Changing an antibody against a Streptomyces MarR family protein

The starting design is an antibody Fv that sits across a MarR family protein from Streptomyces, its heavy chain facing the target's helices and its light chain lying over loops and strands.

Target sequence: MSTEQVGTLIHDTELLASCRVVGVHMLLCPQPQTAVQLSKDLGMDRLTVTNALKTLEPRGLVSKDQNGLWIGKPSEPAE

Starting design: VH: EVKLVESGGGLVAPGGSLKLSCAASGFTVDDYNFSWVRQTPEKRLEWVAYIEDDGDPTYYPDTVKGRFTISRDNAKNTLYLQMSSLKSEDTAIYYCIRHESHKSYWGQGTTLTVSS VL: DVLMTQTPLSLPVSLGDQASISCRSSQTLLDKYGFTYLEWYLQKPGQSPKLLIYRASNRASGVPDRFSGSGSGTDFTLKISRVEAEDLGVYYCFQANAKPSTFGGGTKLEIK

Here is the predicted structure of the unmutated complex.
Amino acid sequence: MSTEQVGTLIHDTELLASCRVVGVHMLLCPQPQTAVQLSKDLGMDRLTVTNALKTLEPRGLVSKDQNGLWIGKPSEPAE
Amino acid sequence: EVKLVESGGGLVAPGGSLKLSCAASGFTVDDYNFSWVRQTPEKRLEWVAYIEDDGDPTYYPDTVKGRFTISRDNAKNTLYLQMSSLKSEDTAIYYCIRHESHKSYWGQGTTLTVSS
Amino acid sequence: DVLMTQTPLSLPVSLGDQASISCRSSQTLLDKYGFTYLEWYLQKPGQSPKLLIYRASNRASGVPDRFSGSGSGTDFTLKISRVEAEDLGVYYCFQANAKPSTFGGGTKLEIK
């Protein structure tokens, strides 16, 4: 399941490559984290990470929690 | 090096106002979430304000809501705590805190004394 | 508001002892995403508090492995396997699951 979800995201050509990388990271490591920590972990500019997260949020792949930390949302059982 | 330096504390009469500053260096304040936490003379720690990195949503406990305002000025790389209608129970050391998932960075604190 | 109750209030020890500090919350610490935001801090004399443990059981950067956090729901424990002089001070638990975020009243770790 996570392999299929990762493959779907990597191949989504409507997303910038940076969005796909951030998206895959959040599927694999969904624990609460800051955009700055993601920037450090991925070697990616902080604004690029923030824009990727904001792009992924309306797609249901990430959410910002009550403390302003980003959380990955791996697929729930499908409907 | 990450540094947070609070300033602006002092002696204020009850009912007075004071603005605390938290000067940041080694990072950009607009990328982070911040709190103000105070420590009373009895050594109790109380969270009093929170501001998020994006869009600057703010949160306060009822004990200070309507009297305290957290804000940031990204051009000056500084956080603020504006306090009004001060009471004796607001006497405390006020700390500015940058939040991260693996550590937190606390300043050294600045002392507010509310007394006549 | 979530009440955080720490026990004991004071914990006298000898250097090298194991120490155990309890923190209980008035409601379950679990957010809608399944995370527990329970933290432990140490405040040494004359210093600001320093994060030891985040999300109940994860050691913060630079924290020695003699510190461990455990627990879930409403019951949480900080353990120090071998107390050193640098570990003395006041320990606070803290929750950020529900606003307002709240601290425990503190536990003073001191020499017998």

Numbering runs sequentially along each chain and follows no antibody scheme. Every structure and every shift in binding here is computed, not measured.

The chains meet around target Q66 and N67, a turn between strands. Heavy N33 and Y50 hydrogen-bond to this turn, as do light A96, N97 and K99. To one side, light Y33, F35 and Y37 cover a patch that includes target P32, D65, L69 and I71. To the other, acidic heavy-chain residues pair with target R46, K54 and K64.

Consider light N97S, where the asparagine hydrogen-bonds through its backbone to target Q66. Does it raise, lower, or preserve predicted binding? It raises it, and this mutant becomes the current lead. Serine keeps the backbone bond, and light D31 gains a hydrogen bond to target Q66. The smaller side chain may leave room for that pair to meet.

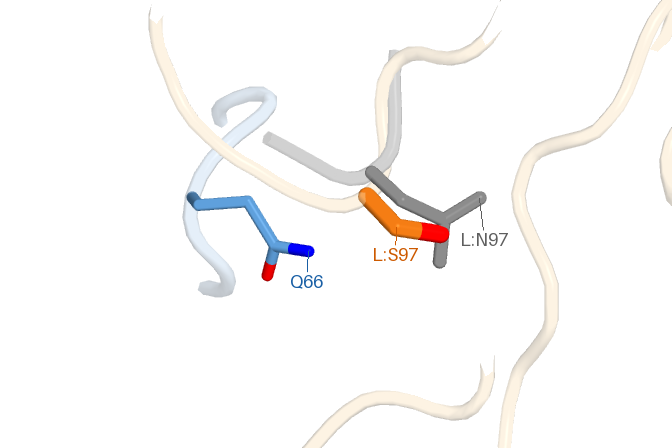
Light N97S is shown beside target Q66, with the old side chain gray, the new one orange and the target blue. The close-ups each come from a single predicted structure, whose polar contacts are dashed; the description keeps to bonds found in a majority of the models.

Suppose heavy Y50F + light Y37L were present. Heavy Y50 rests against target N67 and hydrogen-bonds to its backbone, while light Y37 contacts target P32, D65 and L69 and hydrogen-bonds to that aspartate. Would the antibody become a poorer binder? Yes, a far poorer one is predicted. Phenylalanine still leans on target N67, but leucine only grazes its surroundings, and neither can replace the tyrosine hydroxyl. The lost bonds and packing probably both matter, though their shares cannot be separated.

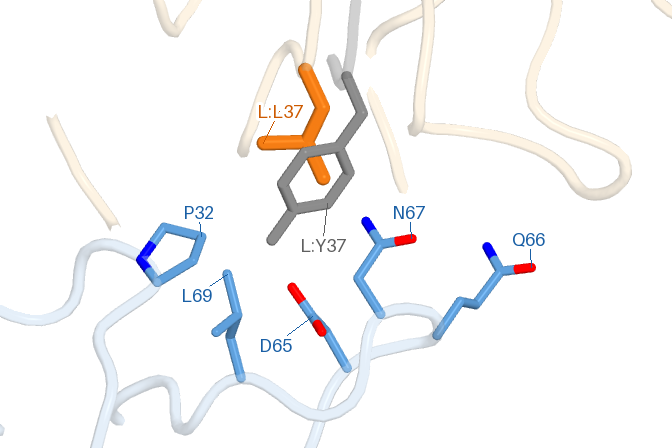
Light Y37L is shown among target P32, D65, N67 and L69.

With heavy Y50L alone, replacing the tyrosine that holds target N67, is binding tightened or loosened? Loosened, by the look of the prediction. Leucine merely brushes target Q66, and both the packing and the hydrogen bond with target N67 are gone. This position seems to need the reach of a ring, its hydroxyl, or both.

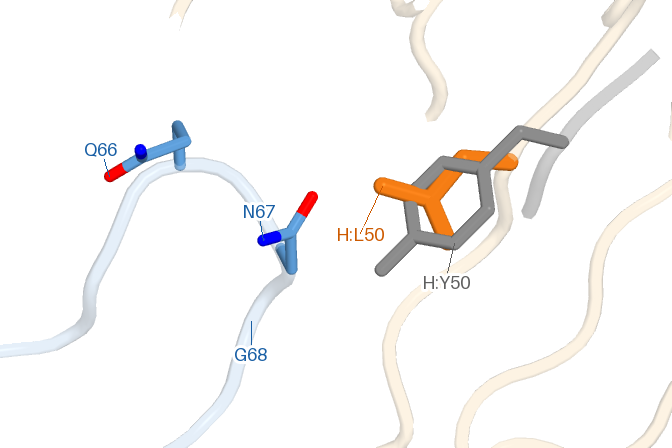
Heavy Y50L is shown beside target Q66, N67 and G68.

Consider heavy Y50N + light R55V, which changes the same tyrosine along with an arginine that, in the current lead, lies against target P32 and hydrogen-bonds to target Q31. Does the pair raise, lower, or preserve predicted binding? It lowers it sharply. Neither new residue keeps a steady hold on the target, probably because both are too short to span the gap.

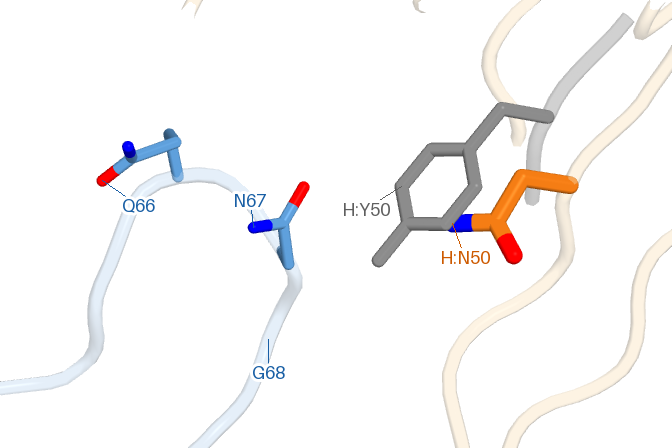
Heavy Y50N is shown beside target Q66, N67 and G68.

Suppose light Y33L + light R55L were present, replacing the tyrosine over target S63, D65 and I71 and the arginine beside target Q31 and P32. Would this be a poorer binder? Yes, much poorer in the model. The leucines retain only the nonpolar partners, target I71 and P32 respectively, and light A96 loses its backbone bond to target N67. Greasy contact alone appears insufficient on this partly polar surface.

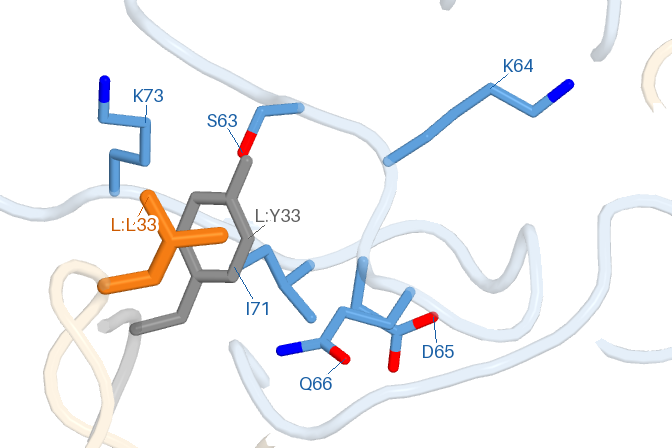
Light Y33L is shown with target S63, D65 and I71.

Heavy D53 forms a salt bridge with target K64, and the backbone of light S97 bonds to target Q66. With heavy D53Y + light S97Y, is binding tightened or loosened? Loosened, according to the prediction. Heavy Y53 trades its salt bridge for contact with target A35 and hydrogen bonds to target T50 and W70, while heavy D54 picks up target K54 and K64. Light Y97 keeps the backbone bond, but light D31 lets go of target Q66. The new contacts apparently fail to repay the losses, and either change could be responsible.

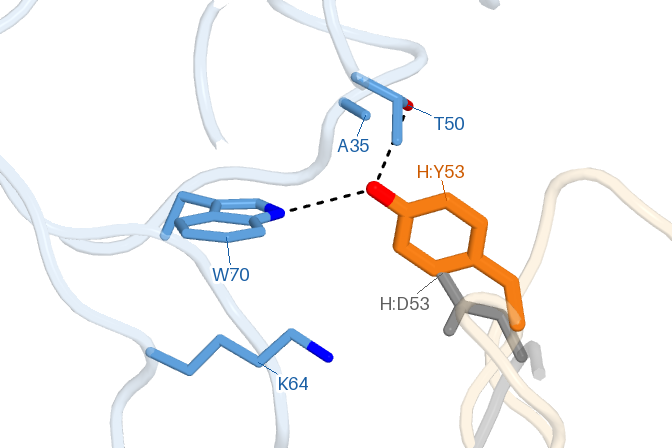
Heavy D53Y is shown with target A35, T50, K64 and W70.

Consider heavy D31E, where the aspartate touches target V36 and forms a salt bridge with target R46. Does it raise, lower, or preserve predicted binding? It roughly preserves it, and the current lead stays. Glutamate touches both residues but lacks the bridge, which suggests that this particular charge pair contributes little.

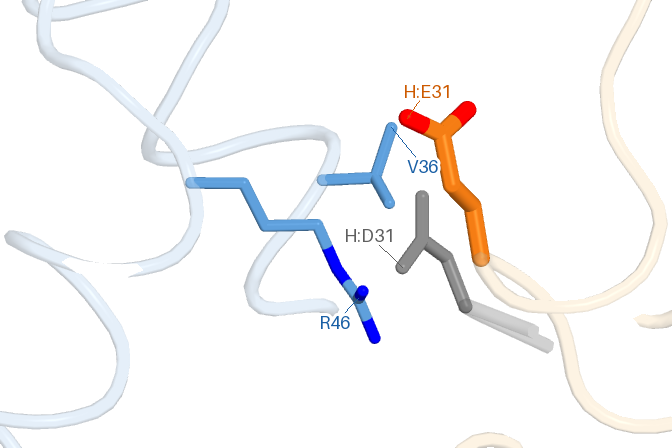
Heavy D31E is shown beside target V36 and R46.

Suppose heavy Y50L + light A96T were present. Both original residues hydrogen-bond to target N67, the alanine through its backbone. Would the antibody bind more poorly? Yes, it is predicted to. Leucine touches target N67 without bonding, threonine only skims the turn, and the antibody shifts on the target. A branched residue may crowd the alanine's place, but heavy Y50L is unfavorable alone, so the threonine's own effect is uncertain.

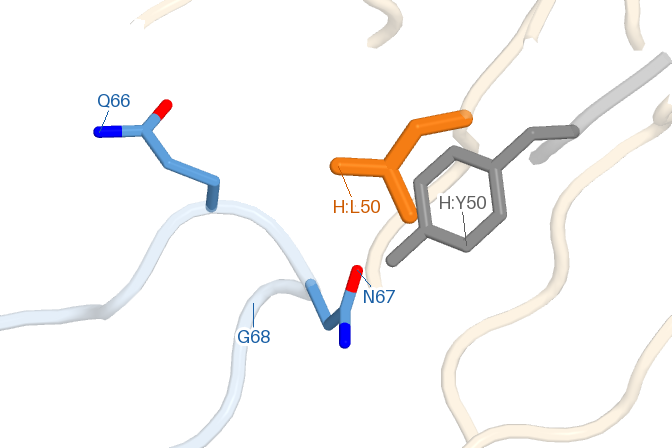
Heavy Y50L is shown with target Q66, N67 and G68.

With light R55M, replacing the arginine that meets target Q31 and P32, is binding tightened or loosened? Loosened, as modelled. Methionine maintains contact with the proline but loses the hydrogen bond to the glutamine. Because this change comes alone, it suggests that arginine's charged, hydrogen-bonding tip matters in addition to its long stem.

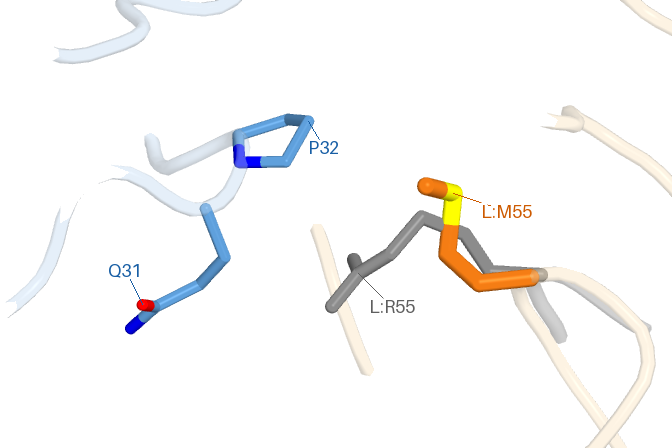
Light R55M is shown beside target Q31 and P32.

Consider light S97N + light K99N. The serine's backbone bonds to target Q66, and in the current lead the lysine bonds to target N67 and the backbone of target Q66. Does the pair raise, lower, or preserve predicted binding? It lowers it. Light N97 keeps its backbone bond, but light N99 has no lasting contact and light D31 loses its bond to target Q66. Undoing the earlier serine change likely explains some of the decline, and shortening the lysine may add to it.

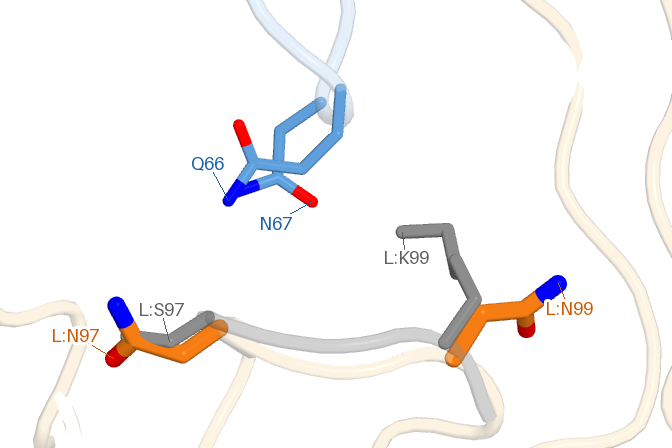
Light S97N + light K99N is shown beside target Q66 and N67.

Suppose heavy E100L + light F35Y were present. The glutamate hardly reaches target T34, while the phenylalanine covers target Q31, P32 and I71. Would this be a poorer binder? No, a better one is predicted, and both changes join the current lead. Leucine settles against target T34, tyrosine keeps the ring's contacts, and heavy D54 gains a salt bridge with target K54. Replacing a poorly engaged charge with a snug nonpolar group may help, although neither change is tested alone.

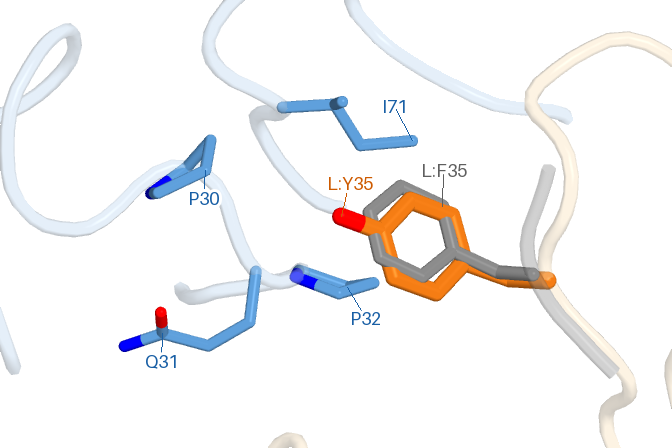
Light F35Y is shown with target P30, Q31, P32 and I71.

With heavy Y50N + heavy D54T, replacing the tyrosine on target N67 and the aspartate paired with target K54, is binding tightened or loosened? Greatly loosened, by the look of the model. Neither replacement stays in contact, and light K99 also loses its bond to target N67. A poorer grip on the turn would fit the other heavy Y50 mutants, and the missing salt bridge may compound it.

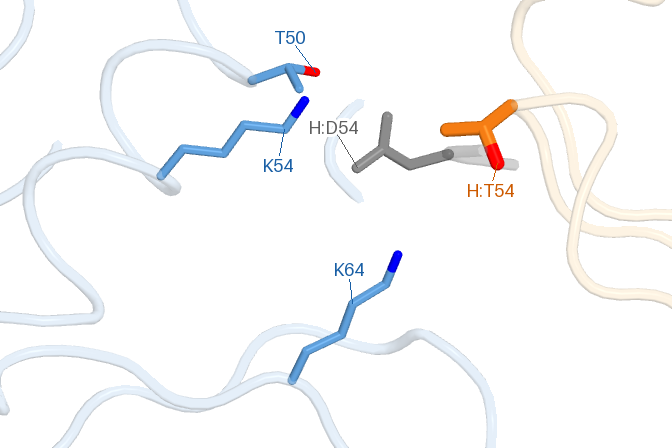
Heavy D54T is shown with target T50, K54 and K64.

Consider light Y37K + light K99R. The tyrosine lies among target P32, D65 and L69, and the original lysine bonds to target Q66 and N67. Does the pair raise, lower, or preserve predicted binding? It lowers it severely. The mutant cannot be placed reliably on the target, so there are no new contacts to interpret. One possibility is that lysine, despite a charge complementary to target D65, cannot stand in for a flat ring.

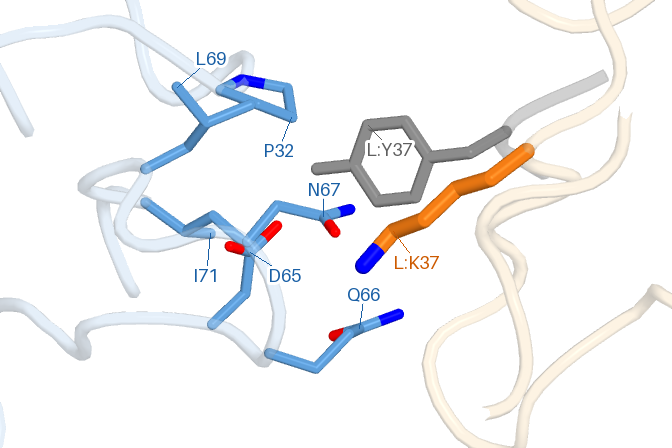
Light Y37K is overlaid on the current lead's pose, with target P32, D65, N67 and L69.

Suppose heavy H99W + heavy L100N were present. The histidine has no consistent target contact, and the leucine rests on target T34. Would the antibody become a poorer binder? No, a better one in the prediction, and this mutant becomes the current lead. Tryptophan lies against target N67 and L69, heavy E52 also reaches target N67, and the new asparagine only brushes target T34 and L69. The large ring plausibly fills unused space beside the turn, though the two changes are not separated.

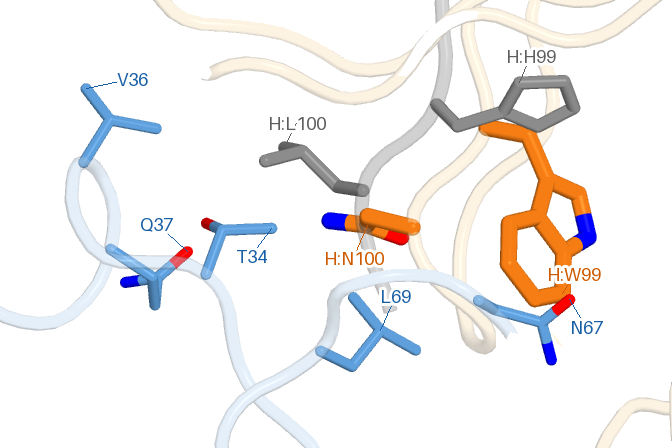
Heavy H99W + heavy L100N is shown with target T34, V36, N67 and L69.

With light Y37Q, replacing the tyrosine that bonds to target D65 and touches target P32 and L69, is binding tightened or loosened? Loosened a great deal, the prediction says. No dependable pose emerges, so contacts cannot explain the result directly. Glutamine can hydrogen-bond, which suggests that polarity without the ring is not enough here.

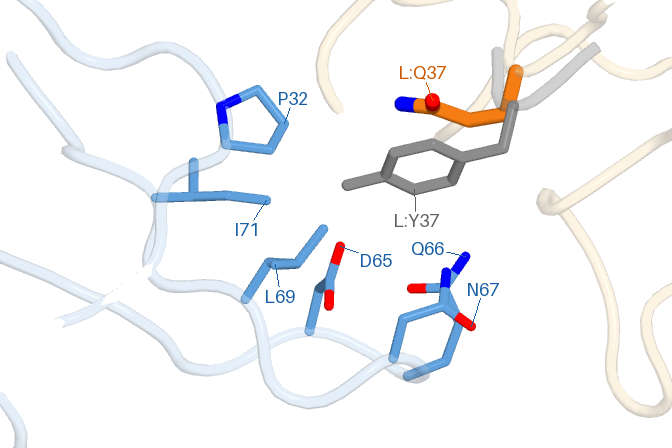
Light Y37Q is overlaid on the current lead's pose, with target P32, D65, N67 and L69.

The best design overall carries heavy H99W + heavy E100N + light F35Y + light N97S relative to the start. It is predicted to bind far better than the starting design, and its interface is modelled with confidence.

Final design: VH: EVKLVESGGGLVAPGGSLKLSCAASGFTVDDYNFSWVRQTPEKRLEWVAYIEDDGDPTYYPDTVKGRFTISRDNAKNTLYLQMSSLKSEDTAIYYCIRWNSHKSYWGQGTTLTVSS VL: DVLMTQTPLSLPVSLGDQASISCRSSQTLLDKYGYTYLEWYLQKPGQSPKLLIYRASNRASGVPDRFSGSGSGTDFTLKISRVEAEDLGVYYCFQASAKPSTFGGGTKLEIK

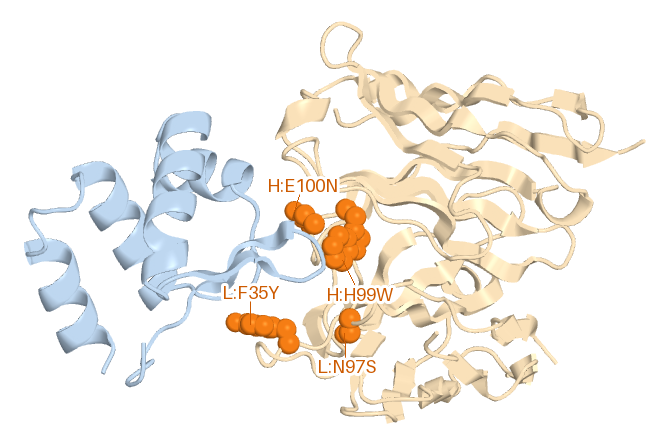
The whole final complex is shown with the target pale blue, the antibody pale orange and the side chains that differ from the start as orange spheres.

The predictions favor a binder that encloses the turn at target Q66 and N67. That means tyrosine at heavy 50 and a small serine at light 97, with alanine at light 96 and a long lysine at light 99 retained for their hydrogen bonds. Tryptophan at heavy 99, favored together with asparagine at heavy 100, extends the enclosure toward target L69.

Over target P32, D65 and I71, they favor side chains that combine packing surface with a polar end: tyrosine at light 37 especially, arginine at light 55 and, on evidence from paired changes only, tyrosines at light 33 and 35. Acidic residues at heavy 52 to 54 appear to suit target R46, K54 and K64, while heavy 31 accepts either acid. The changes to avoid are those that swap interface tyrosines for smaller nonaromatic residues or strip the polar tip from light R55.